# Covering a phytocyanin surface: substitutions in a minibinder, worked one by one

The binder covers a mixed surface on its target, a phytocyanin domain from Asteroideae. Helix, strand and loop residues meet there, so greasy patches lie beside charged and hydrogen-bonding groups. Phytocyanins are plant relatives of the small blue copper proteins. The binder is a 64-residue minibinder that lays strands and one helix across this surface.

Every structure and every binding outcome here is computed; nothing has been measured in the laboratory.

Target sequence: MTPFNFNMLMFMAMLVAPMALATQHVVGDNDGWSNPRYPEFYAEWASLHTFNVGDTLFFNFTKEAHDVAEVPQEAYDQCHTEGAKVIIKSAGAVKLTSCGAHHYISTRKGDCETHQKVALYVQPSSV

Starting design: MQYKYKIVLFIDSKLFKSRKDVEKFAEEIAKILEKLGFDVEPFIVTIDEESVTIFIFFRRRDEQ

Co-folded model of the target and the binder:
Amino acid sequence: MTPFNFNMLMFMAMLVAPMALATQHVVGDNDGWSNPRYPEFYAEWASLHTFNVGDTLFFNFTKEAHDVAEVPQEAYDQCHTEGAKVIIKSAGAVKLTSCGAHHYISTRKGDCETHQKVALYVQPSSV
Amino acid sequence: MQYKYKIVLFIDSKLFKSRKDVEKFAEEIAKILEKLGFDVEPFIVTIDEESVTIFIFFRRRDEQ
Repeated sequence: MTPFNFNMLMFMAMLVAPMALATQHVVGDNDGWSNPRYPEFYAEWASLHTFNVGDTLFFNFTKEAHDVAEVPQEAYDQCHTEGAKVIIKSAGAVKLTSCGAHHYISTRKGDCETHQKVALYVQPSSV
Repeated sequence: MQYKYKIVLFIDSKLFKSRKDVEKFAEEIAKILEKLGFDVEPFIVTIDEESVTIFIFFRRRDEQ
């Protein structure tokens, strides 16, 4: 019967386990995912954030006006949308599942060419 | 292995004649940081007709 015991202490220790550290990043903050006023807008936004594996990106846009595709660097630079992997077509979250560089564009006509695109670096694991 | 510091450069693309020139510019900055005792990771370079954006990620060499 001595339950004040070893089991309760281990149980309490497990309950103190760190809460999820994931952050949701709202792409473009209050301006959301749209044609930016100046070319550097999303690069500037990204520069103010630290991205970790497990974080999410929230792309806020009007349904059917835009989309989100993840593309290789060359397609990102050239706004080559043919064969792009569209991951969401309405406002929503995209989870960052790997470290390194990630490149996102809108594939809708003219969007990428008006700099509706964002490149970011996801930090490697701390361990 | 996290890179706690970064330099972000927004540069008029007219200052460079090619992507190779941009990459060389970024490499020279990385060399300076390495001489100052930082580890420098590969950077993100994006180029279009109007602007060049360079992200350089680094950390002190004695950090985890």

On the target, A101, A119, L120 and Y121 form a largely nonpolar strand patch. A43, E44, A46 and S47 lie on one helix, Q73, Y76 and D77 on another. P39, E40, H49, N52, H115 and P124 are in loops. In the starting design, the binder's K6 hydrogen-bonds to the backbone of S47 and H49, R19 forms a salt bridge with D77, and D48 hydrogen-bonds to H115. F10 packs against E40, A43 and E44, I44 against the strand patch, and F57 against Y121.

Each variant below is compared with the baseline, the best design so far. At first that is the starting design.

## I47Y

Tell me whether the I47Y variant gains or loses affinity for the target.

Prediction: It loses affinity, by a large margin.

I47 is on the binder's second strand, where it has only a slight contact with the target's D77. With Y47 the model no longer settles on a reliable placement for the binder. Tyrosine is larger than isoleucine and carries a hydroxyl, so the site may not accommodate it. The baseline is unchanged.

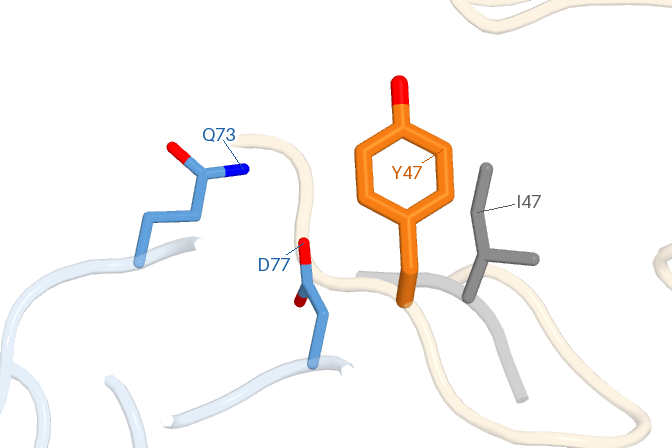
Close-up of I47Y, with the old side chain gray, the new one orange, and the target's Q73 and D77 blue. Only one of the repeated predictions is pictured each time, with dashes for its possible hydrogen bonds; a bond that most other predictions lack is treated as absent in the text.

## R19H, V45T and F55K

Gain, loss or no change from R19H, V45T and F55K together?

Prediction: Loss, and a large one.

In the baseline, helix residue R19 packs on Q73 and pairs with the acid D77. V45, on strand 2, lightly touches Q73 and D77, and F55, on strand 3, packs on A46 and S47. The variant has no dependable pose. Histidine is a weaker base than arginine, which may cost some of the pairing with D77, but the three substitutions cannot be separated. The starting design stays the baseline.

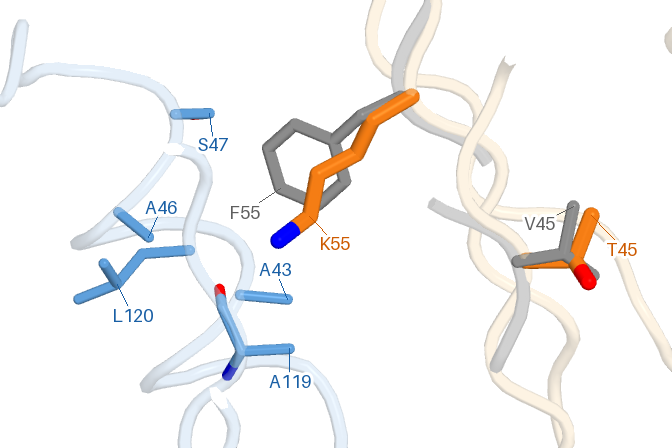
Close-up of F55K and V45T, laid onto the earlier design's pose, with the target's A43, A46, S47, A119 and L120.

## F10Y, S51Y and F57M

Assume F10Y, S51Y and F57M were introduced. Is binding to the target predicted to drop?

Prediction: Yes, it is predicted to drop, clearly though not drastically.

F10, on strand 1, packs on E40, A43 and E44. S51, at the start of strand 3, grazes E40, and F57, further along that strand, packs on Y121. None of these contacts can be traced in the variant, whose pose is unreliable. F57M removes an aromatic ring facing Y121, a possible part of the loss, but the blame cannot be divided. The baseline does not move.

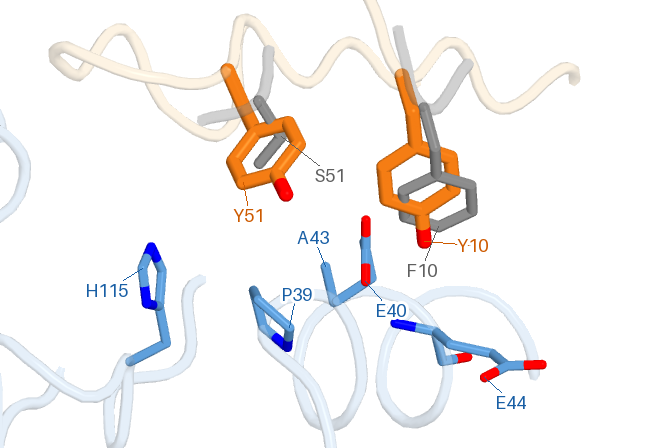
Close-up of F10Y and S51Y, with the target's P39, E40, A43, E44 and H115.

## K6L, F10M and I44L

Does the set K6L, F10M and I44L weaken or strengthen binding to the target?

Prediction: Weakens, by a large margin.

K6, on strand 1, hydrogen-bonds to the backbone of S47 and H49. F10 packs on the helix residues A43 and E44 as well as E40, and I44, on strand 2, packs on A101, A119, L120 and Y121. The variant gives no trustworthy pose. Leucine cannot make lysine's side-chain hydrogen bonds, which probably hurts, though the other two substitutions may contribute. The starting design remains the baseline.

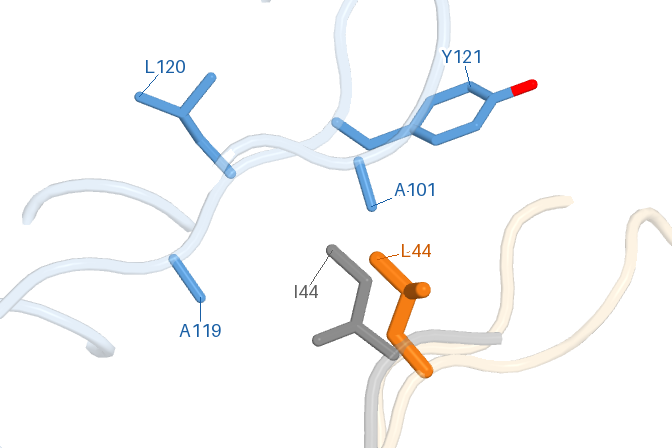
Close-up of I44L, laid onto the earlier design's pose, with the target's A101, A119, L120 and Y121.

## E50D

Tell me whether the E50D variant gains or loses affinity for the target.

Prediction: It gains affinity, plainly.

E50 is in the loop between strands 2 and 3, where it makes slight contact with P39. D50 has no steady contact, so the gain does not come from a new bond there. Elsewhere, F43 now packs on A101, A119 and L120, while I44 gives up L120 and Y121 and T46 gives up Y76. Aspartate keeps the charge on a shorter side chain, which may let the neighboring strand settle differently. D50 is carried forward in the new baseline.

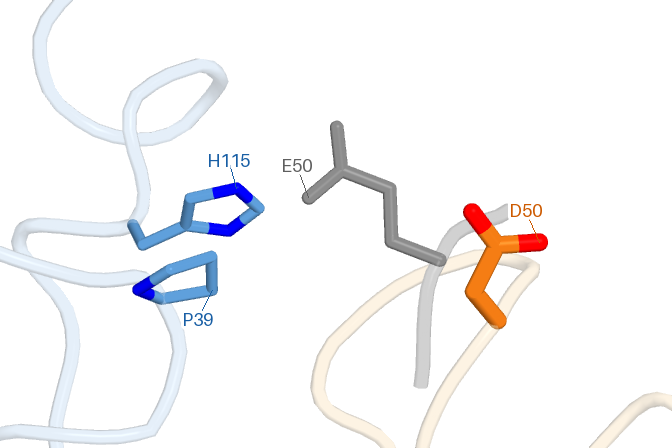
Close-up of E50D, with the target's P39 and H115.

## R19S, I47Y and F57L

Gain, loss or no change from R19S, I47Y and F57L together?

Prediction: Loss, and a large one.

In the D50 baseline, R19 hydrogen-bonds to Q73 and keeps its salt bridge with D77, I47 packs on P39 and E40, and F57 packs on Y121. No reliable pose survives the changes. Serine has no charge to offer D77, a likely cost, but I47Y was already predicted to be harmful alone in the starting design. The D50 design stays the baseline.

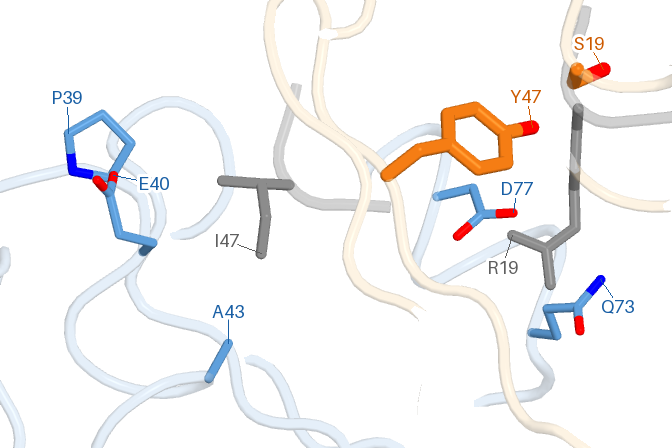
Close-up of I47Y and R19S, laid onto the earlier design's pose, with the target's P39, E40, A43, Q73 and D77.

## I47Y, with D50 present

Assume I47Y were introduced into the D50 baseline. Is binding to the target predicted to drop?

Prediction: Yes, predicted to drop, and by a lot.

I47 now packs on P39 and E40, a fuller contact than it had in the starting design. The tyrosine variant again lacks a reliable pose. As before, its extra bulk and hydroxyl are the likeliest problem. The baseline is kept.

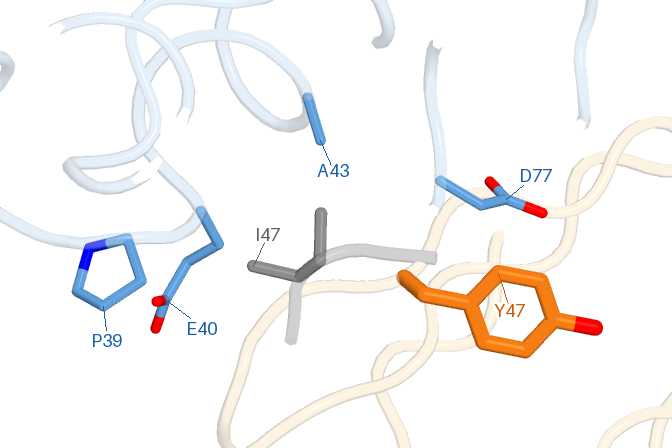
Close-up of I47Y, laid onto the earlier design's pose, with the target's P39, E40, A43 and D77.

## F10Y, F43M and R59G

Does the set F10Y, F43M and R59G weaken or strengthen binding to the target?

Prediction: Weakens, by a large margin.

F10 packs on A43 and E44, and F43, on strand 2, covers A101, A119, L120 and Y121. R59, near the end of strand 3, has no steady target contact. The variant's pose cannot be trusted. Replacing F43 takes an aromatic ring away from the nonpolar patch, a plausible cost, but no single substitution is isolated. The D50 design remains the baseline.

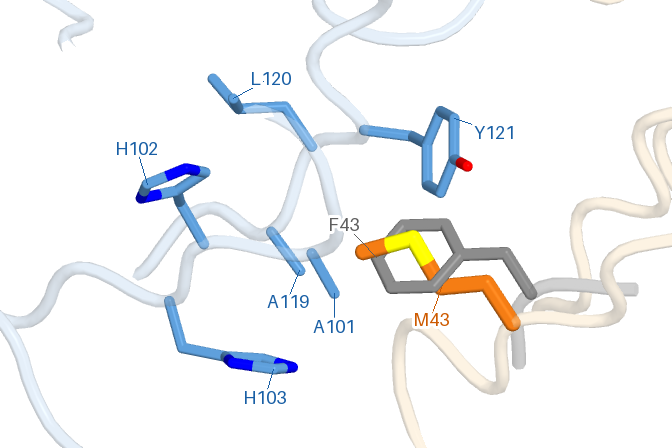
Close-up of F43M, with the target's A101, H102, H103, A119, L120 and Y121.

## V45A, T46L and F55Q

Tell me whether the V45A, T46L and F55Q variant gains or loses affinity for the target.

Prediction: It gains affinity, by a large margin.

V45 had packed on Y76 and A119; A45 instead makes a backbone hydrogen bond to Y76. T46 had only light contacts with Y76, D77 and K117, whereas L46 packs on E40. Q55 still packs on S47, as F55 did. D48 also regains a hydrogen bond to H115, while F10 loses A43 and I47 loses P39. Glutamine's polar side chain may suit S47 better than phenylalanine, but the gain belongs to the set. All three substitutions join D50 in the new baseline.

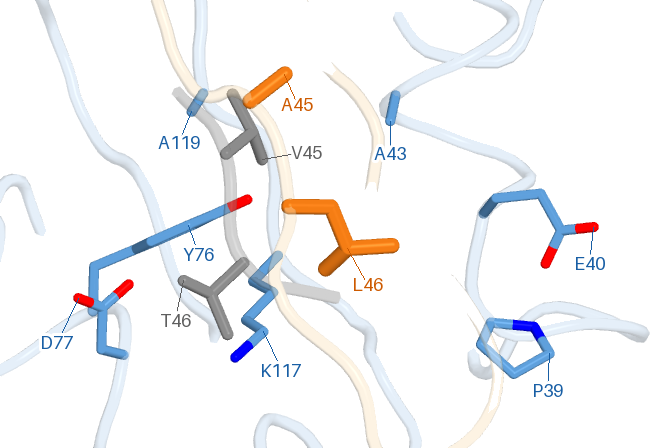
Close-up of T46L and V45A, with the target's P39, E40, A43, Y76, D77, K117 and A119.

## I47Y, with A45, L46 and Q55 present

Gain, loss or no change from I47Y in the new baseline?

Prediction: Loss, again a large one.

I47 now has no steady contact with the target, so a lost contact cannot explain the result. The variant's pose is unreliable here too. Tyrosine's size and polarity may disturb the strand itself. The baseline holds.

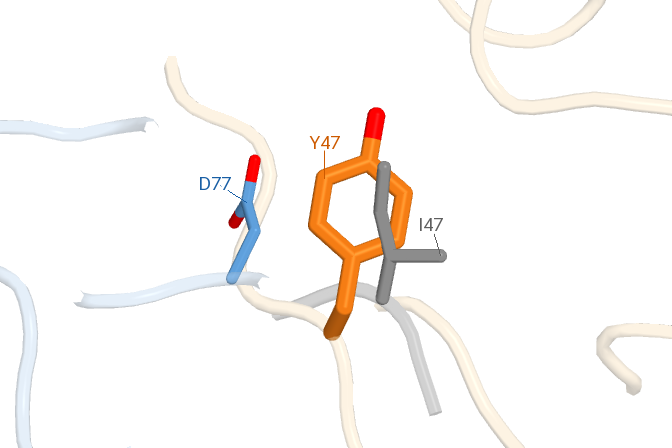
Close-up of I47Y, laid onto the earlier design's pose, with the target's D77.

## K6R, D48L and F57M

Assume K6R, D48L and F57M were introduced. Is binding to the target predicted to drop?

Prediction: Yes, predicted to drop sharply.

K6 hydrogen-bonds to the backbone of S47 and H49, D48 packs on P39 and H115 and hydrogen-bonds to H115, and F57 packs on Y121. No dependable pose remains. Leucine's side chain cannot hydrogen-bond to H115, which may account for part of the loss; the rest cannot be assigned. The baseline stays put.

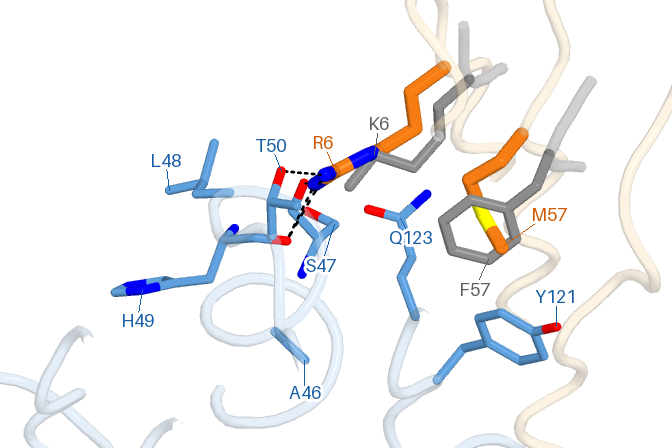
Close-up of K6R and F57M, with the target's A46, S47, L48, H49, T50, Y121 and Q123.

## E41Q

Does E41Q weaken or strengthen binding to the target?

Prediction: Weakens, by a large margin.

E41, at the start of strand 2, packs on Y121. Glutamine is nearly the same size but neutral, and its variant has no reliable pose. That points to the negative charge as the feature that matters, although the contacts show no charged partner for it. E41 stays in the baseline.

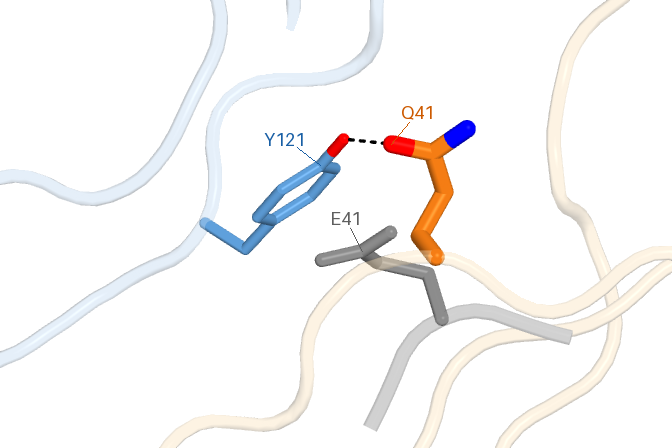
Close-up of E41Q, with the target's Y121.

## T53V

Tell me whether the T53V variant gains or loses affinity for the target.

Prediction: Neither; affinity is about unchanged.

T53, on strand 3, packs on A43, and V53 does the same. The two side chains are similar in size, and a small nonpolar neighbor probably accepts either. Contacts elsewhere are exchanged: F10 regains A43 and I47 regains P39, while A45 loses its backbone hydrogen bond to Y76 and L46 trades E40 for D77. The baseline keeps T53.

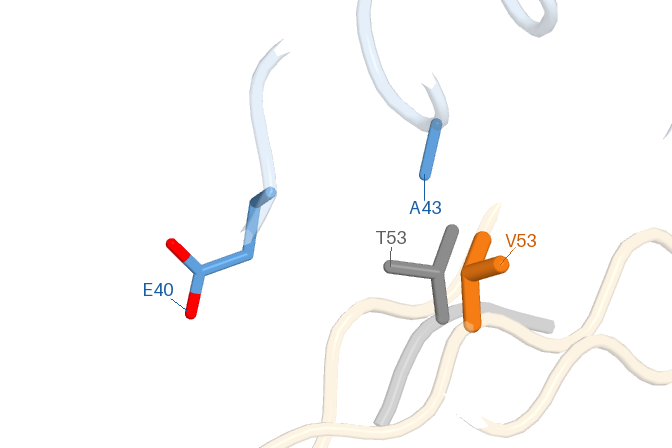
Close-up of T53V, with the target's E40 and A43.

## F10M, R19Y and E41V

Gain, loss or no change from F10M, R19Y and E41V together?

Prediction: Loss, and a large one.

Here many contacts persist: M10 packs on E44 as F10 did, Y19 still hydrogen-bonds to Q73, and V41 still packs on Y121. What disappears is R19's salt bridge with D77, along with Y3's packing on Y121. Tyrosine cannot replace arginine's positive charge, a probable contributor, but E41V also removes a charge. The baseline is retained.

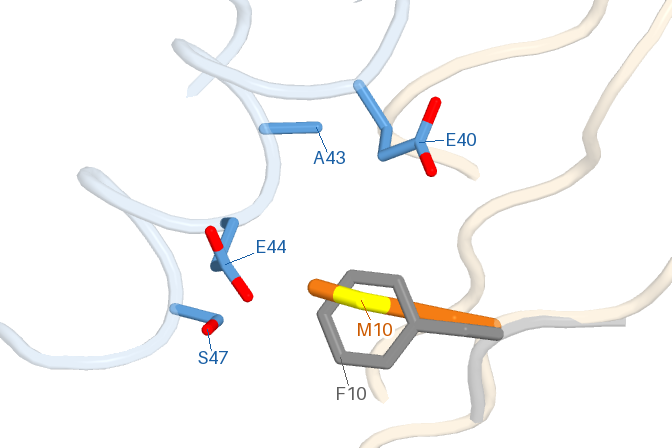
Close-up of F10M, with the target's E40, A43, E44 and S47.

## Q55D

Assume Q55D were introduced. Is binding to the target predicted to drop?

Prediction: Yes, predicted to drop, and by a lot.

Q55 packs on S47. Aspartate is shorter and negatively charged, and the model finds no reliable pose with it. The added charge may be poorly matched to this site. Q55 remains in the baseline.

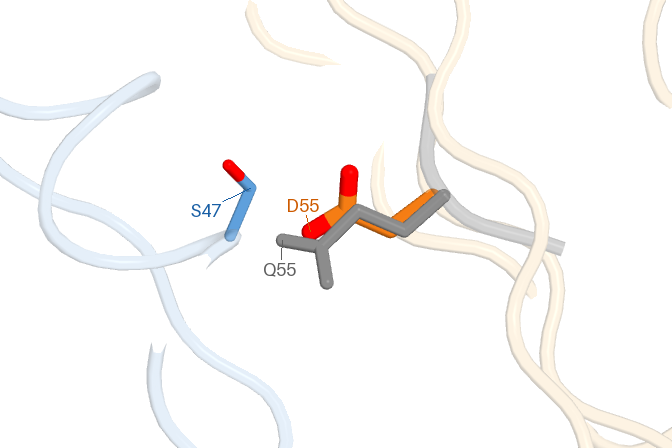
Close-up of Q55D, with the target's S47.

## K6Q

Does K6Q weaken or strengthen binding to the target?

Prediction: Weakens, clearly but not drastically.

K6 hydrogen-bonds to the backbone of both S47 and H49. Q6 keeps the bond to S47 and loses the one to H49. Glutamine is shorter than lysine and uncharged, so it probably cannot serve both. The baseline keeps K6.

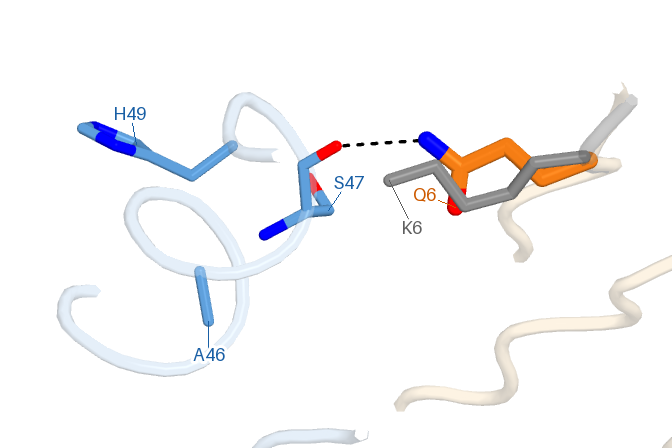
Close-up of K6Q, with the target's A46, S47 and H49.

## Q55L

Tell me whether the Q55L variant gains or loses affinity for the target.

Prediction: It loses affinity, by a large margin.

The contact at stake is again Q55 packing on S47. Leucine is close to glutamine in size but has no polar group, and the variant's pose is unreliable. Losing that polarity beside a serine is the likeliest reason. The baseline does not change.

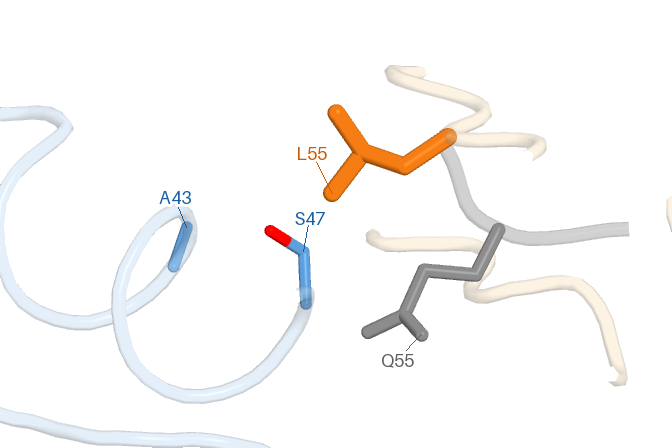
Close-up of Q55L, with the target's A43 and S47.

## S13G

Gain, loss or no change from S13G?

Prediction: Gain, a plain one.

S13 is in the loop after strand 1 and has no steady target contact; neither does G13. The contacts therefore do not explain the improvement. Glycine is more flexible than serine, so the effect may lie in the binder's own loop. G13 is carried into the new baseline.

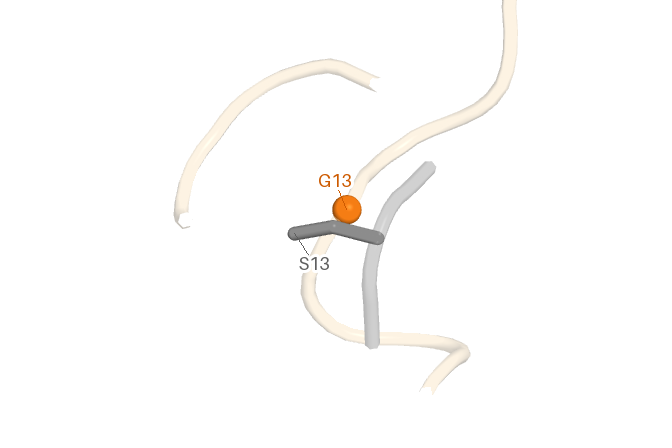
Close-up of S13G, where no target residue is close enough to be drawn.

## F43Y

Assume F43Y were introduced. Is binding to the target predicted to drop?

Prediction: Yes, predicted to drop sharply.

F43 packs on A101, A119, L120 and Y121. Y43 holds none of them steadily, and the whole pose shifts. I44 picks up Y121, L46 moves from E40 to A119, and D48 forms a salt bridge with K117, yet these gains do not compensate in the prediction. The added hydroxyl is probably unwelcome against a mostly nonpolar patch. F43 stays.

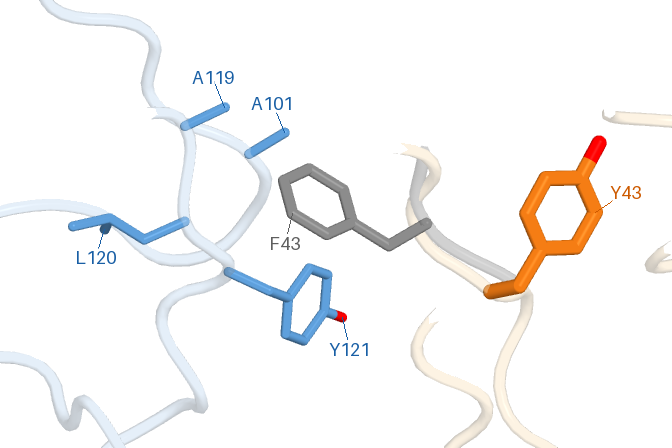
Close-up of F43Y, with the target's A101, A119, L120 and Y121.

## The final design

The best design overall is the S13G variant, which also carries V45A, T46L, E50D and F55Q. It is predicted to bind far better than the starting design, with a confidently modelled interface.

Final design: MQYKYKIVLFIDGKLFKSRKDVEKFAEEIAKILEKLGFDVEPFIALIDEDSVTIQIFFRRRDEQ

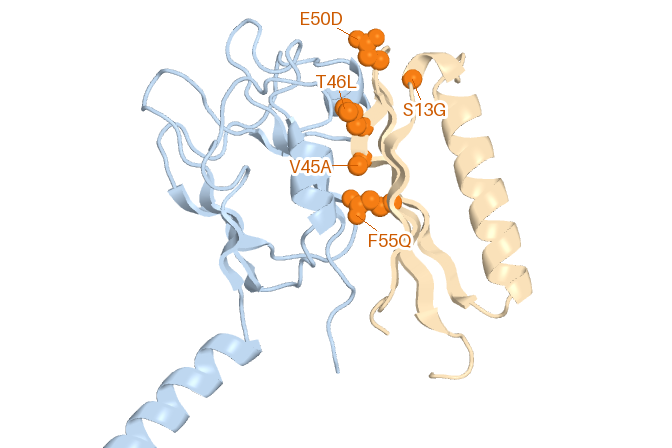
The whole final complex, with the target pale blue, the binder pale orange, and the side chains that differ from the start as orange spheres.

## What this target wants from a binder

The predictions favor a phenylalanine at binder position 43, set against the target's A101, A119, L120 and Y121. Tyrosine there is predicted to be costly on its own, and methionine appeared only in a losing set.

Beside the target's S47, position 55 favors a neutral polar side chain. Aspartate and leucine each lose when tested alone against glutamine. Lysine lost in company, and glutamine's advantage over phenylalanine was seen only together with A45 and L46.

Position 6 favors lysine, which reaches the backbone of both S47 and H49; glutamine alone is predicted to be weaker. Position 41 favors glutamate near Y121, since the neutral glutamine loses heavily.

Several positions deserve keeping with less certainty, because they changed only in groups: R19 for its charge pairing with D77, D48 for its hydrogen bond to H115, F10 beside E44, and F57 against Y121. Every set that altered one of them was predicted to lose.

Away from the main contacts, aspartate at 50 and glycine at 13 are each favored alone, for reasons the contacts leave open. Position 53 tolerates threonine or valine. Tyrosine at 47 is the clearest thing to avoid: it is predicted to be harmful in every baseline where it was tried.